The starting design is a 66-residue minibinder that lays two helices against its target, a ribonuclease PIN domain-containing protein.

Target sequence: MTGGAEGAVLDTTALLHWPLERLAGGVCCPTQLDELERLSPARRMLVEAAQIEWMNPSPAHFEAATSAAASTGDLPRLSTVDLEVLALSLGLQRPLVTDDYRLQNVAMKAGIEARSLATRGAKQQWSWVWRCTGCGKEHDVSTGAKRERDGPGPDCDVCGSPTVMKRPRR

Starting binder sequence: SMEYSIRIKTNLVIIISRLLPRYQRKLRRLKRAGKQGTKEYKMTKYLIGVLQDYIDKYIYQLKNPQ

Predicted structure:
Amino acid sequence: MTGGAEGAVLDTTALLHWPLERLAGGVCCPTQLDELERLSPARRMLVEAAQIEWMNPSPAHFEAATSAAASTGDLPRLSTVDLEVLALSLGLQRPLVTDDYRLQNVAMKAGIEARSLATRGAKQQWSWVWRCTGCGKEHDVSTGAKRERDGPGPDCDVCGSPTVMKRPRR
Amino acid sequence: SMEYSIRIKTNLVIIISRLLPRYQRKLRRLKRAGKQGTKEYKMTKYLIGVLQDYIDKYIYQLKNPQ
Repeated sequence: MTGGAEGAVLDTTALLHWPLERLAGGVCCPTQLDELERLSPARRMLVEAAQIEWMNPSPAHFEAATSAAASTGDLPRLSTVDLEVLALSLGLQRPLVTDDYRLQNVAMKAGIEARSLATRGAKQQWSWVWRCTGCGKEHDVSTGAKRERDGPGPDCDVCGSPTVMKRPRR
Repeated sequence: SMEYSIRIKTNLVIIISRLLPRYQRKLRRLKRAGKQGTKEYKMTKYLIGVLQDYIDKYIYQLKNPQ
């Protein structure tokens, strides 16, 4: 947690959720940007600041990733983007960061270190509140705001002003 | 390493400091055009806040390198 990605290949979940400093030095495939744009345009813009190395896997490494996934039986459950990310890890011989058990399984059988996203640590770094722009009251981030998390939060229940996502003052 | 972490945070402060004025100008243009209710305005405002939070975090951490 003290350094960046140190050359690890990052799946799209890491791109969505990791703080920018943790992404730095990561290796990713450009097709992941298309996926990110569909999921969260604001996050796509933030990730461009993250000092990530963008590259495509070779066709040979993509075929190797596909064959590995077929041999484990995971192929039908993996997307093309998942296979591209795995192919980058194979070609570069770099660890793969993912919480997807299927990707972890294929990577490990192919001789690649699989690393989890360390979900608890990532959630702690993303411990945010809705802070009222009027009165400054801090409110918990709720599941009901999932579609609007890239925009303004709910109106403050005290003064009615819009809330914004901020780190806790404490 | 500690030195690598410091370098990453310093670079991010520099990068974000260059991006933030562009979004702040965009927000002012949208406000002058009466577009405060649009998704574009709300997204830009949110992004500015996130970028400010990252800068505040990194400056604090660089001053307190434990």

The binder's first helix runs past target Leu20, Glu21, Ala24, Ala49 and Gln51. Its second covers the target helix bearing Ala42, Met45 and Leu46, and also reaches Leu20 and Glu21. All structures and binding effects here are computed, not measured, and may be mistaken.

Each trial makes one change to the baseline, the best binder so far, which at first is the starting design.

Would Ile8 to Trp be a gain or a loss for binding?

Prediction: A large loss. Ile8, on the first helix, rests against target Glu21 and Ala24. With Trp the binder has no reliable placement, which suggests that the double ring is too bulky here.

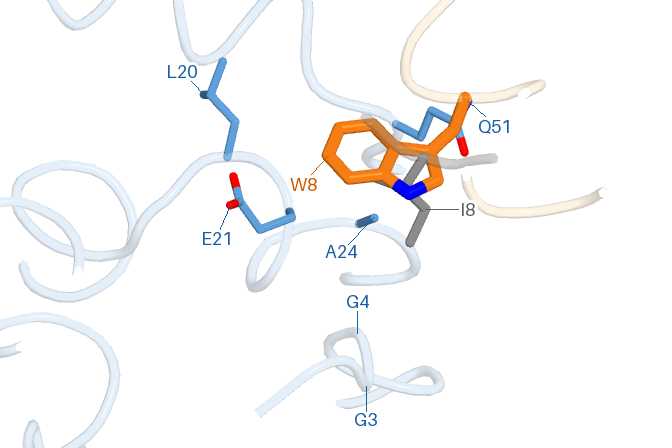
Ile8 to Trp near target Glu21 and Ala24, with the old side chain gray, the new one orange and target residues blue. Here and below, any dashes link polar atoms that lie close in one sampled model; the discussion ignores those that don't recur across predictions.

Which tag fits Tyr54 to Gln: better, worse or tie?

Prediction: Worse. From the second helix, Tyr54 touches target Leu20 and hydrogen bonds to its backbone. Gln can form hydrogen bonds too, yet the pose becomes uncertain, so the ring's shape or reach may matter.

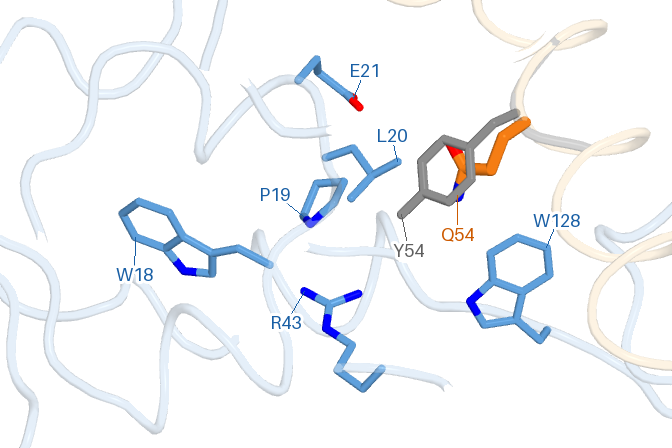
Tyr54 to Gln, overlaid on the baseline pose beside target Leu20 and Glu21.

Is Val50 to Asp likely to gain or lose affinity?

Prediction: Likely to lose affinity. Val50, on the second helix, makes a nonpolar contact with target Leu46. The variant has no dependable pose, probably because burying a charge against leucine is costly.

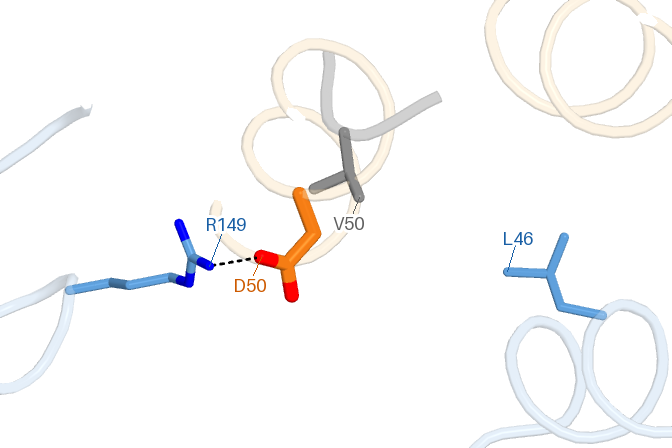
Val50 to Asp, with target Leu46 and Arg149.

With Asn11 to Thr, does the binder become less sticky toward the target?

Prediction: Yes, less sticky. Asn11, on the first helix, lies against target Gln51 and hydrogen bonds to it. Thr leaves the docking in doubt, perhaps because its shorter, branched side chain cannot reproduce that bond.

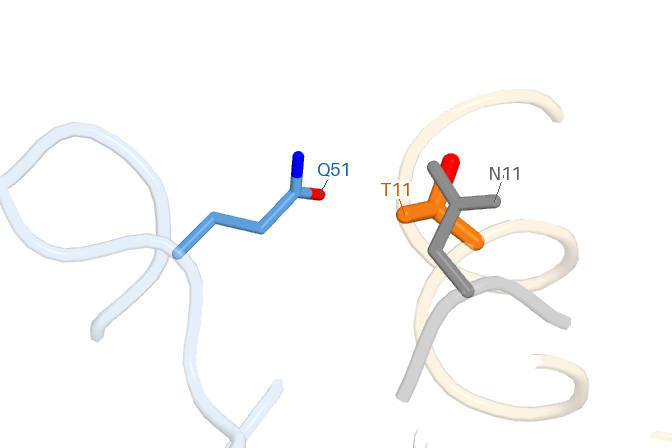
Asn11 to Thr, with target Gln51.

Which word suits binding after Tyr46 to Leu: stronger or weaker?

Prediction: Much weaker. Tyr46 reaches from the second helix to a target loop, hydrogen bonding to the Arg149 backbone and touching Asp150. Leu has neither the reach nor the hydroxyl, which may be why no convincing complex emerges.

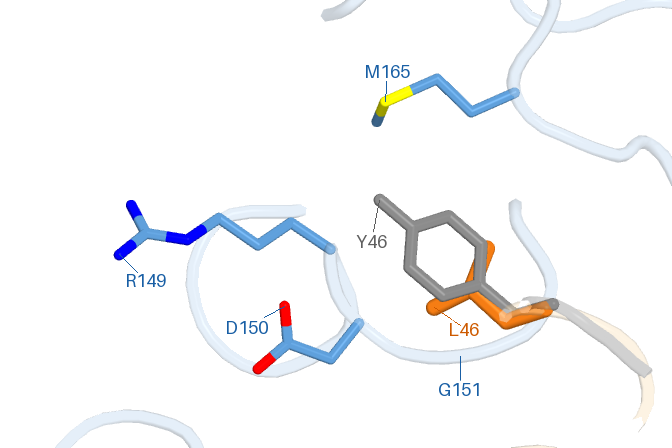
Tyr46 to Leu, overlaid on the baseline pose beside target Arg149 and Asp150.

What is the verdict on Ile8 to Met?

Prediction: Strongly detrimental. Ile's fit against target Glu21 and Ala24 gives way to an uncertain pose. Since flexible Met fares poorly, as bulky Trp does, the site seems to prefer a compact, branched shape.

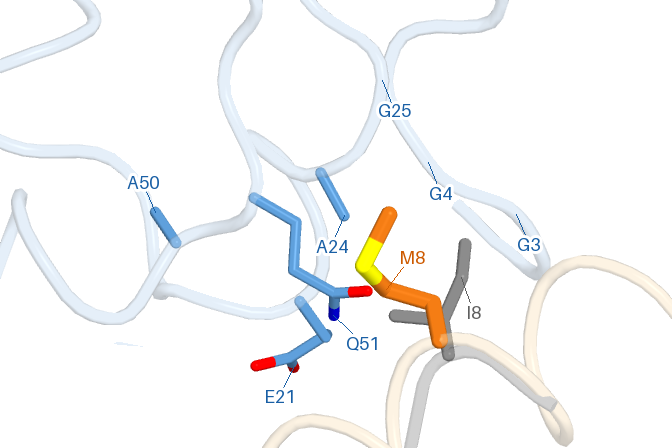
Ile8 to Met, overlaid on the baseline pose beside target Glu21 and Ala24.

Would Met43 to Lys be a gain or a loss?

Prediction: A loss. Met43, on the second helix, covers target Pro41 and Ala42, whereas the variant cannot be placed with confidence. Lys is similarly long, but its charged tip probably suits this nonpolar patch less well.

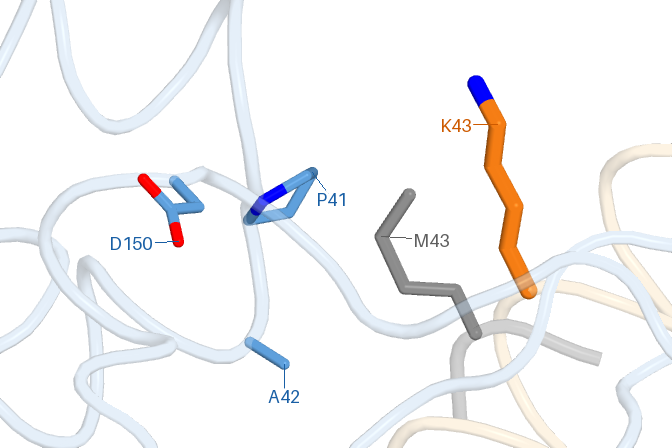
Met43 to Lys, with target Pro41, Ala42 and Asp150.

Is Asp53 to Gly better, worse or a tie?

Prediction: A tie, so the baseline keeps Asp. The pose shifts, but neither residue at this second-helix position holds a steady contact with the target, which may explain the indifference.

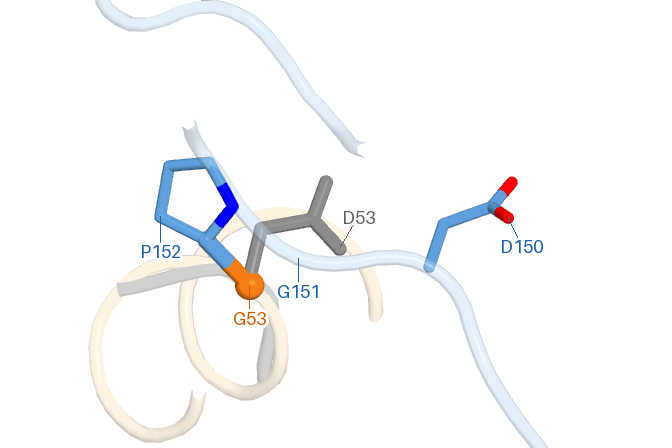
Asp53 to Gly near target Asp150 and Pro152, with the old binder overlaid on the new pose.

Should we expect Asn11 to Tyr to gain or lose affinity?

Prediction: Likely to lose affinity. The amide that bonds to target Gln51 becomes a large ring, and no clear pose results. Together with Thr, this suggests that Asn's particular length and geometry suit the starting arrangement.

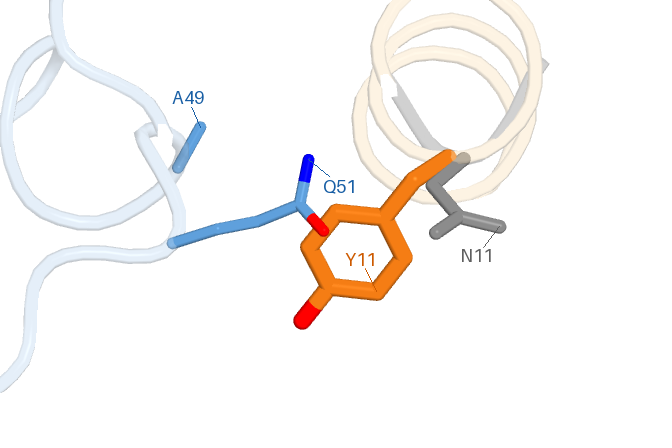
Asn11 to Tyr, overlaid on the baseline pose beside target Ala49 and Gln51.

Does Tyr54 to Met make the binder less sticky?

Prediction: Yes, far less sticky. Met could offer target Leu20 a nonpolar surface, but cannot replace Tyr's hydrogen bond to its backbone, and the placement becomes unreliable. With Gln also losing, the position appears to favor ring and hydroxyl together.

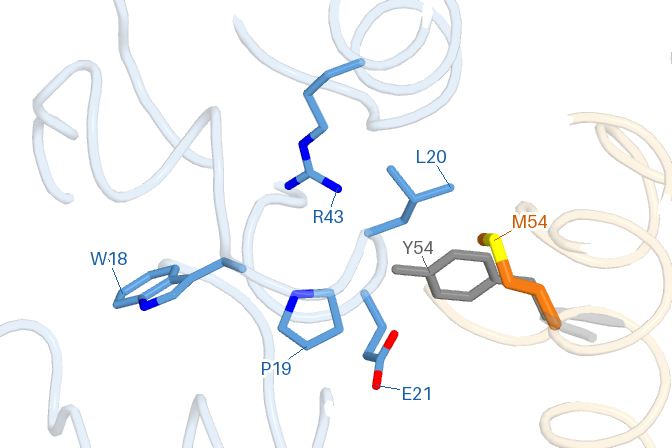
Tyr54 to Met, overlaid on the baseline pose beside target Leu20 and Glu21.

Is binding stronger or weaker with Lys57 to Leu?

Prediction: Much weaker. Lys57, on the second helix, forms a salt bridge with target Glu21. Leu removes the charge and yields no trustworthy pose, so this baseline may depend on the pairing.

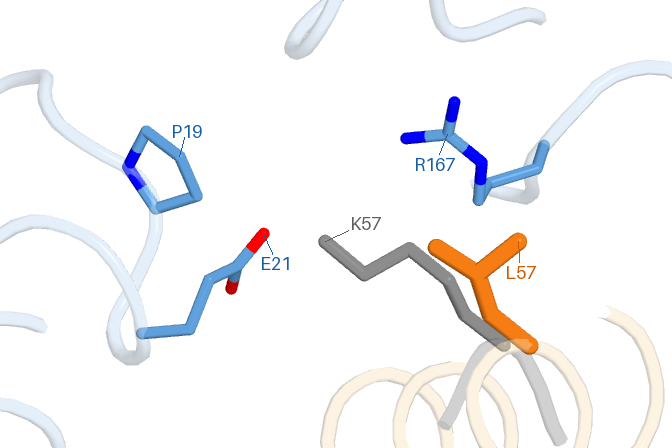
Lys57 to Leu, overlaid on the baseline pose beside target Glu21 and Arg167.

What is the verdict on Tyr23 to Val?

Prediction: Detrimental. Tyr23, on the first helix, leans on target Met45, and aromatic rings generally pair well with methionine. Val is probably too short to do the same, and its complex is poorly defined.

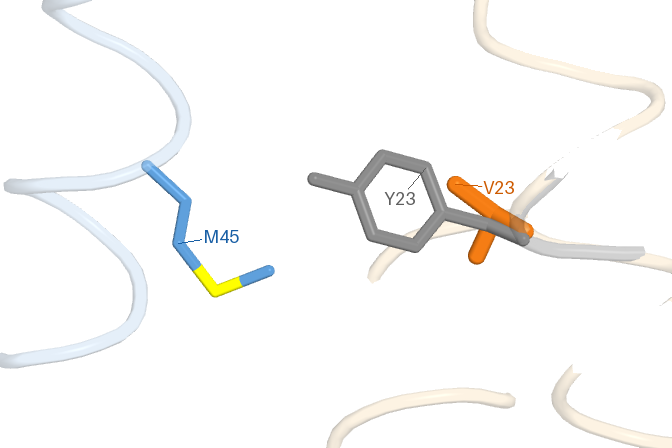
Tyr23 to Val, overlaid on the baseline pose beside target Met45.

Would Tyr58 to Phe bring a gain or a loss?

Prediction: A large loss. Tyr58, on the second helix, lies against target Glu21 and hydrogen bonds to both its side chain and its backbone. Phe lacks only the hydroxyl yet has no reliable pose, which points to those bonds as an anchor.

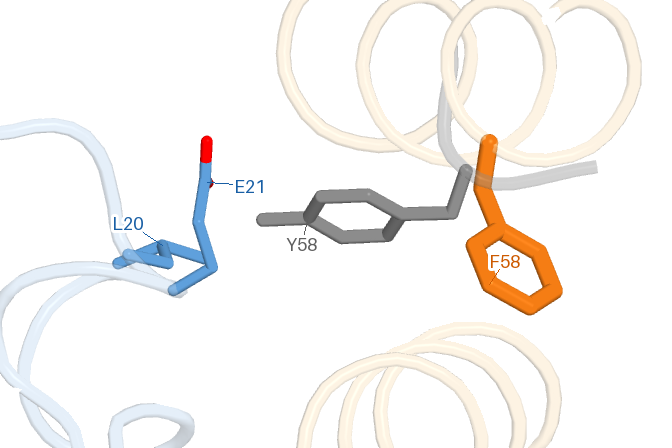
Tyr58 to Phe, overlaid on the baseline pose beside target Leu20 and Glu21.

How would you tag Tyr4 to His: better, worse or tie?

Prediction: Far better, and His4 enters the baseline. Both rings touch target Gly3 from the start of the first helix, so the local contact does not explain the gain.

The binder shifts, however. Its Val50 and Leu51 now meet target Met45, and its Tyr54 meets target Leu46. Binder Leu47 and Leu51 leave target Leu46, and binder Lys57 loses its salt bridge to target Glu21. The smaller ring may allow a seating whose nonpolar packing outweighs those losses.

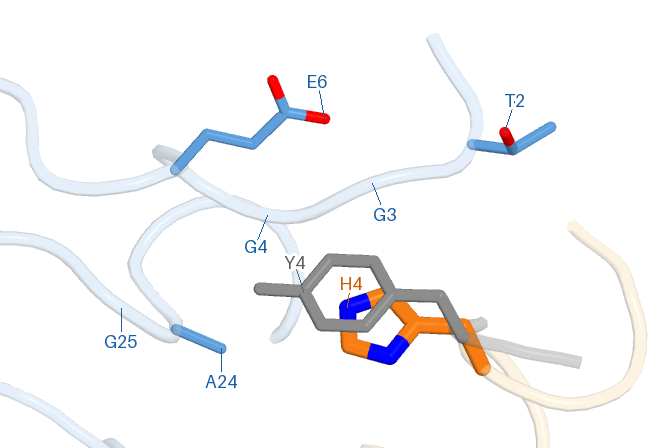
Tyr4 to His, with target Gly3, Gly4 and Ala24.

Is Lys57 to Met likely to gain or lose affinity?

Prediction: Likely to gain affinity, and Met57 joins His4 in the baseline. Before this change, Lys57 only grazes target Trp128. Afterward the pose shifts and Met has no steady partner, so contacts offer no clear cause. The charge is plausibly dispensable once its salt bridge is gone, though the earlier Leu trial differs in both side chain and baseline.

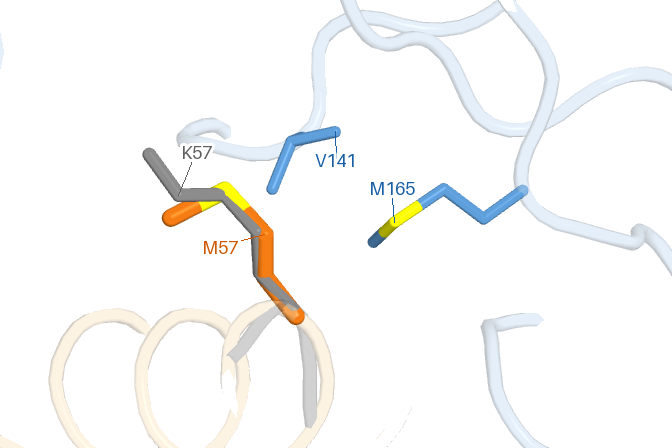
Lys57 to Met near target Val141 and Met165, with the old binder overlaid on the new pose.

With Ile15 to Asn, does the binder become less sticky?

Prediction: No, it becomes stickier, and the baseline takes on Asn15. Ile15, on the first helix, simply touches target Ala49. Asn keeps that contact and adds a hydrogen bond to the Ala49 backbone, a likely source of the gain.

Elsewhere, binder Leu19 picks up target Met45 and Glu48, and binder Met57 settles against target Trp128. In exchange, the binder's Asn11 and the backbone of its Ile8 lose hydrogen bonds to target Gln51, and its Lys9 leaves target Glu21.

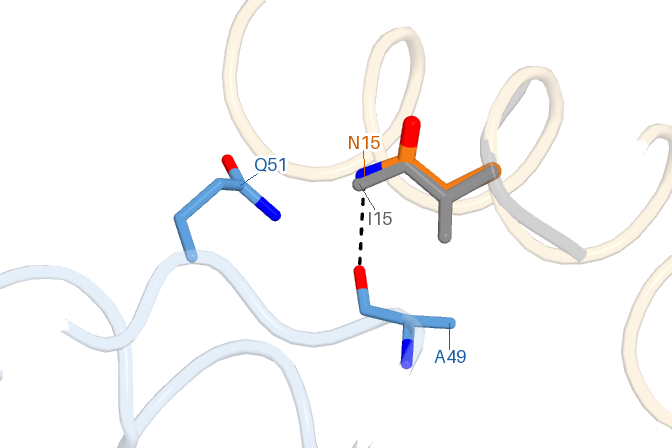
Ile15 to Asn near target Ala49 and Gln51, with the old binder overlaid on the new pose.

Which describes binding with Leu19 to Tyr: stronger or weaker?

Prediction: Much weaker. Leu19, on the first helix, touches target Met45 and Glu48, while Tyr keeps only Met45. The pose shifts, breaking binder Arg22's salt bridge with target Glu48 and parting binder Val50 from target Met45. Binder Asn11 regains its bond to target Gln51, but the larger ring seems to disrupt more than it restores.

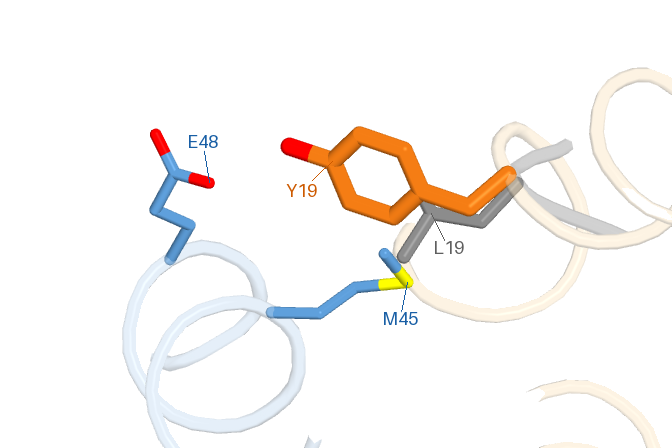
Leu19 to Tyr near target Met45 and Glu48, with the old binder overlaid on the new pose.

What is the verdict on Leu12 to Lys?

Prediction: Strongly detrimental. Leu12, on the first helix, nestles among target Leu20, Glu21 and Ala49. Although Lys might seem a natural partner for that glutamate, no dependable pose appears, probably because the site would bury its charge.

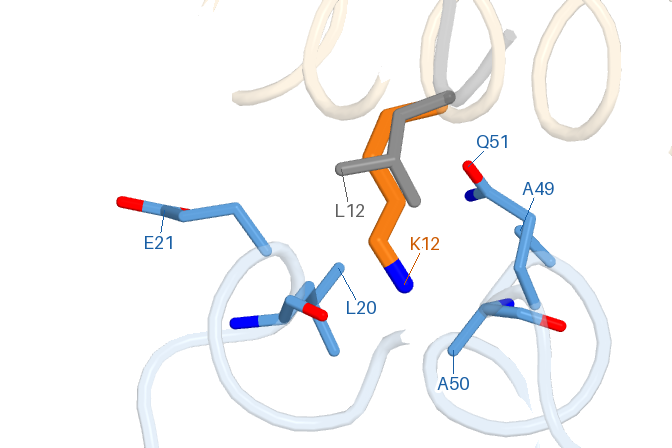
Leu12 to Lys, overlaid on the baseline pose beside target Leu20, Glu21 and Ala49.

Would Leu12 to His be a gain or a loss?

Prediction: A large loss. His keeps the contacts with target Leu20 and Glu21 but loses Ala49, and in the shifted pose binder Leu19 leaves target Glu48. As with Lys, a polar side chain seems a poor substitute for leucine's nonpolar fit.

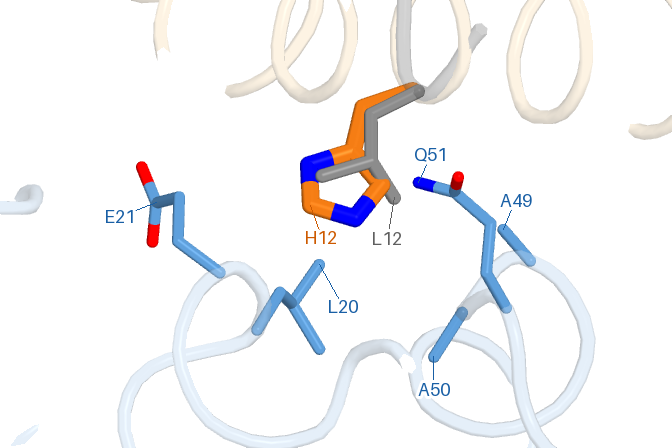
Leu12 to His, with target Leu20, Glu21 and Ala49.

The best design overall carries Tyr4 to His, Ile15 to Asn and Lys57 to Met. It is predicted to bind far better than the start, with a confidently modelled interface.

Final binder sequence: SMEHSIRIKTNLVINISRLLPRYQRKLRRLKRAGKQGTKEYKMTKYLIGVLQDYIDMYIYQLKNPQ

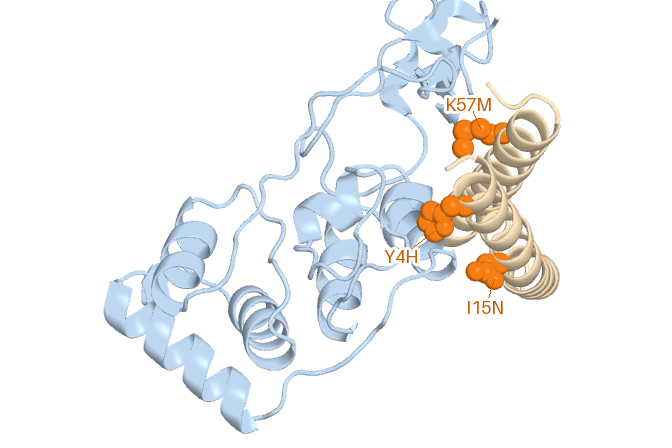
The final complex, with the target pale blue, the binder pale orange and side chains that differ from the start as orange spheres.

For this target, the predictions favor a largely nonpolar interface with well-placed polar anchors. On the binder's first helix, they favor branched Ile8 against target Glu21 and Ala24, and Leu12 among target Leu20, Glu21 and Ala49. Binder Leu19, Tyr23, Leu47, Val50 and Leu51 gather around target Met45, while the ring of binder Tyr54 spans target Leu20 and Leu46. The polar links run from binder Tyr58 to target Glu21, binder Asn15 to the target Ala49 backbone, and binder Arg22 to target Glu48.

Other preferences may depend on how the binder sits. His is favored over Tyr at binder position 4, and with it in place, Met is favored over Lys at 57. The starting pose also prefers the binder's Asn11, Met43 and Tyr46 to the replacements tried, though they are not among the final design's main contacts.

In the binder, the predictions argue against charged or polar residues at 12, Lys at 43, Asp at 50, longer or bulkier side chains at 8 and 19, and giving up the tyrosine ring at 23 or 54 or the hydroxyl at 58.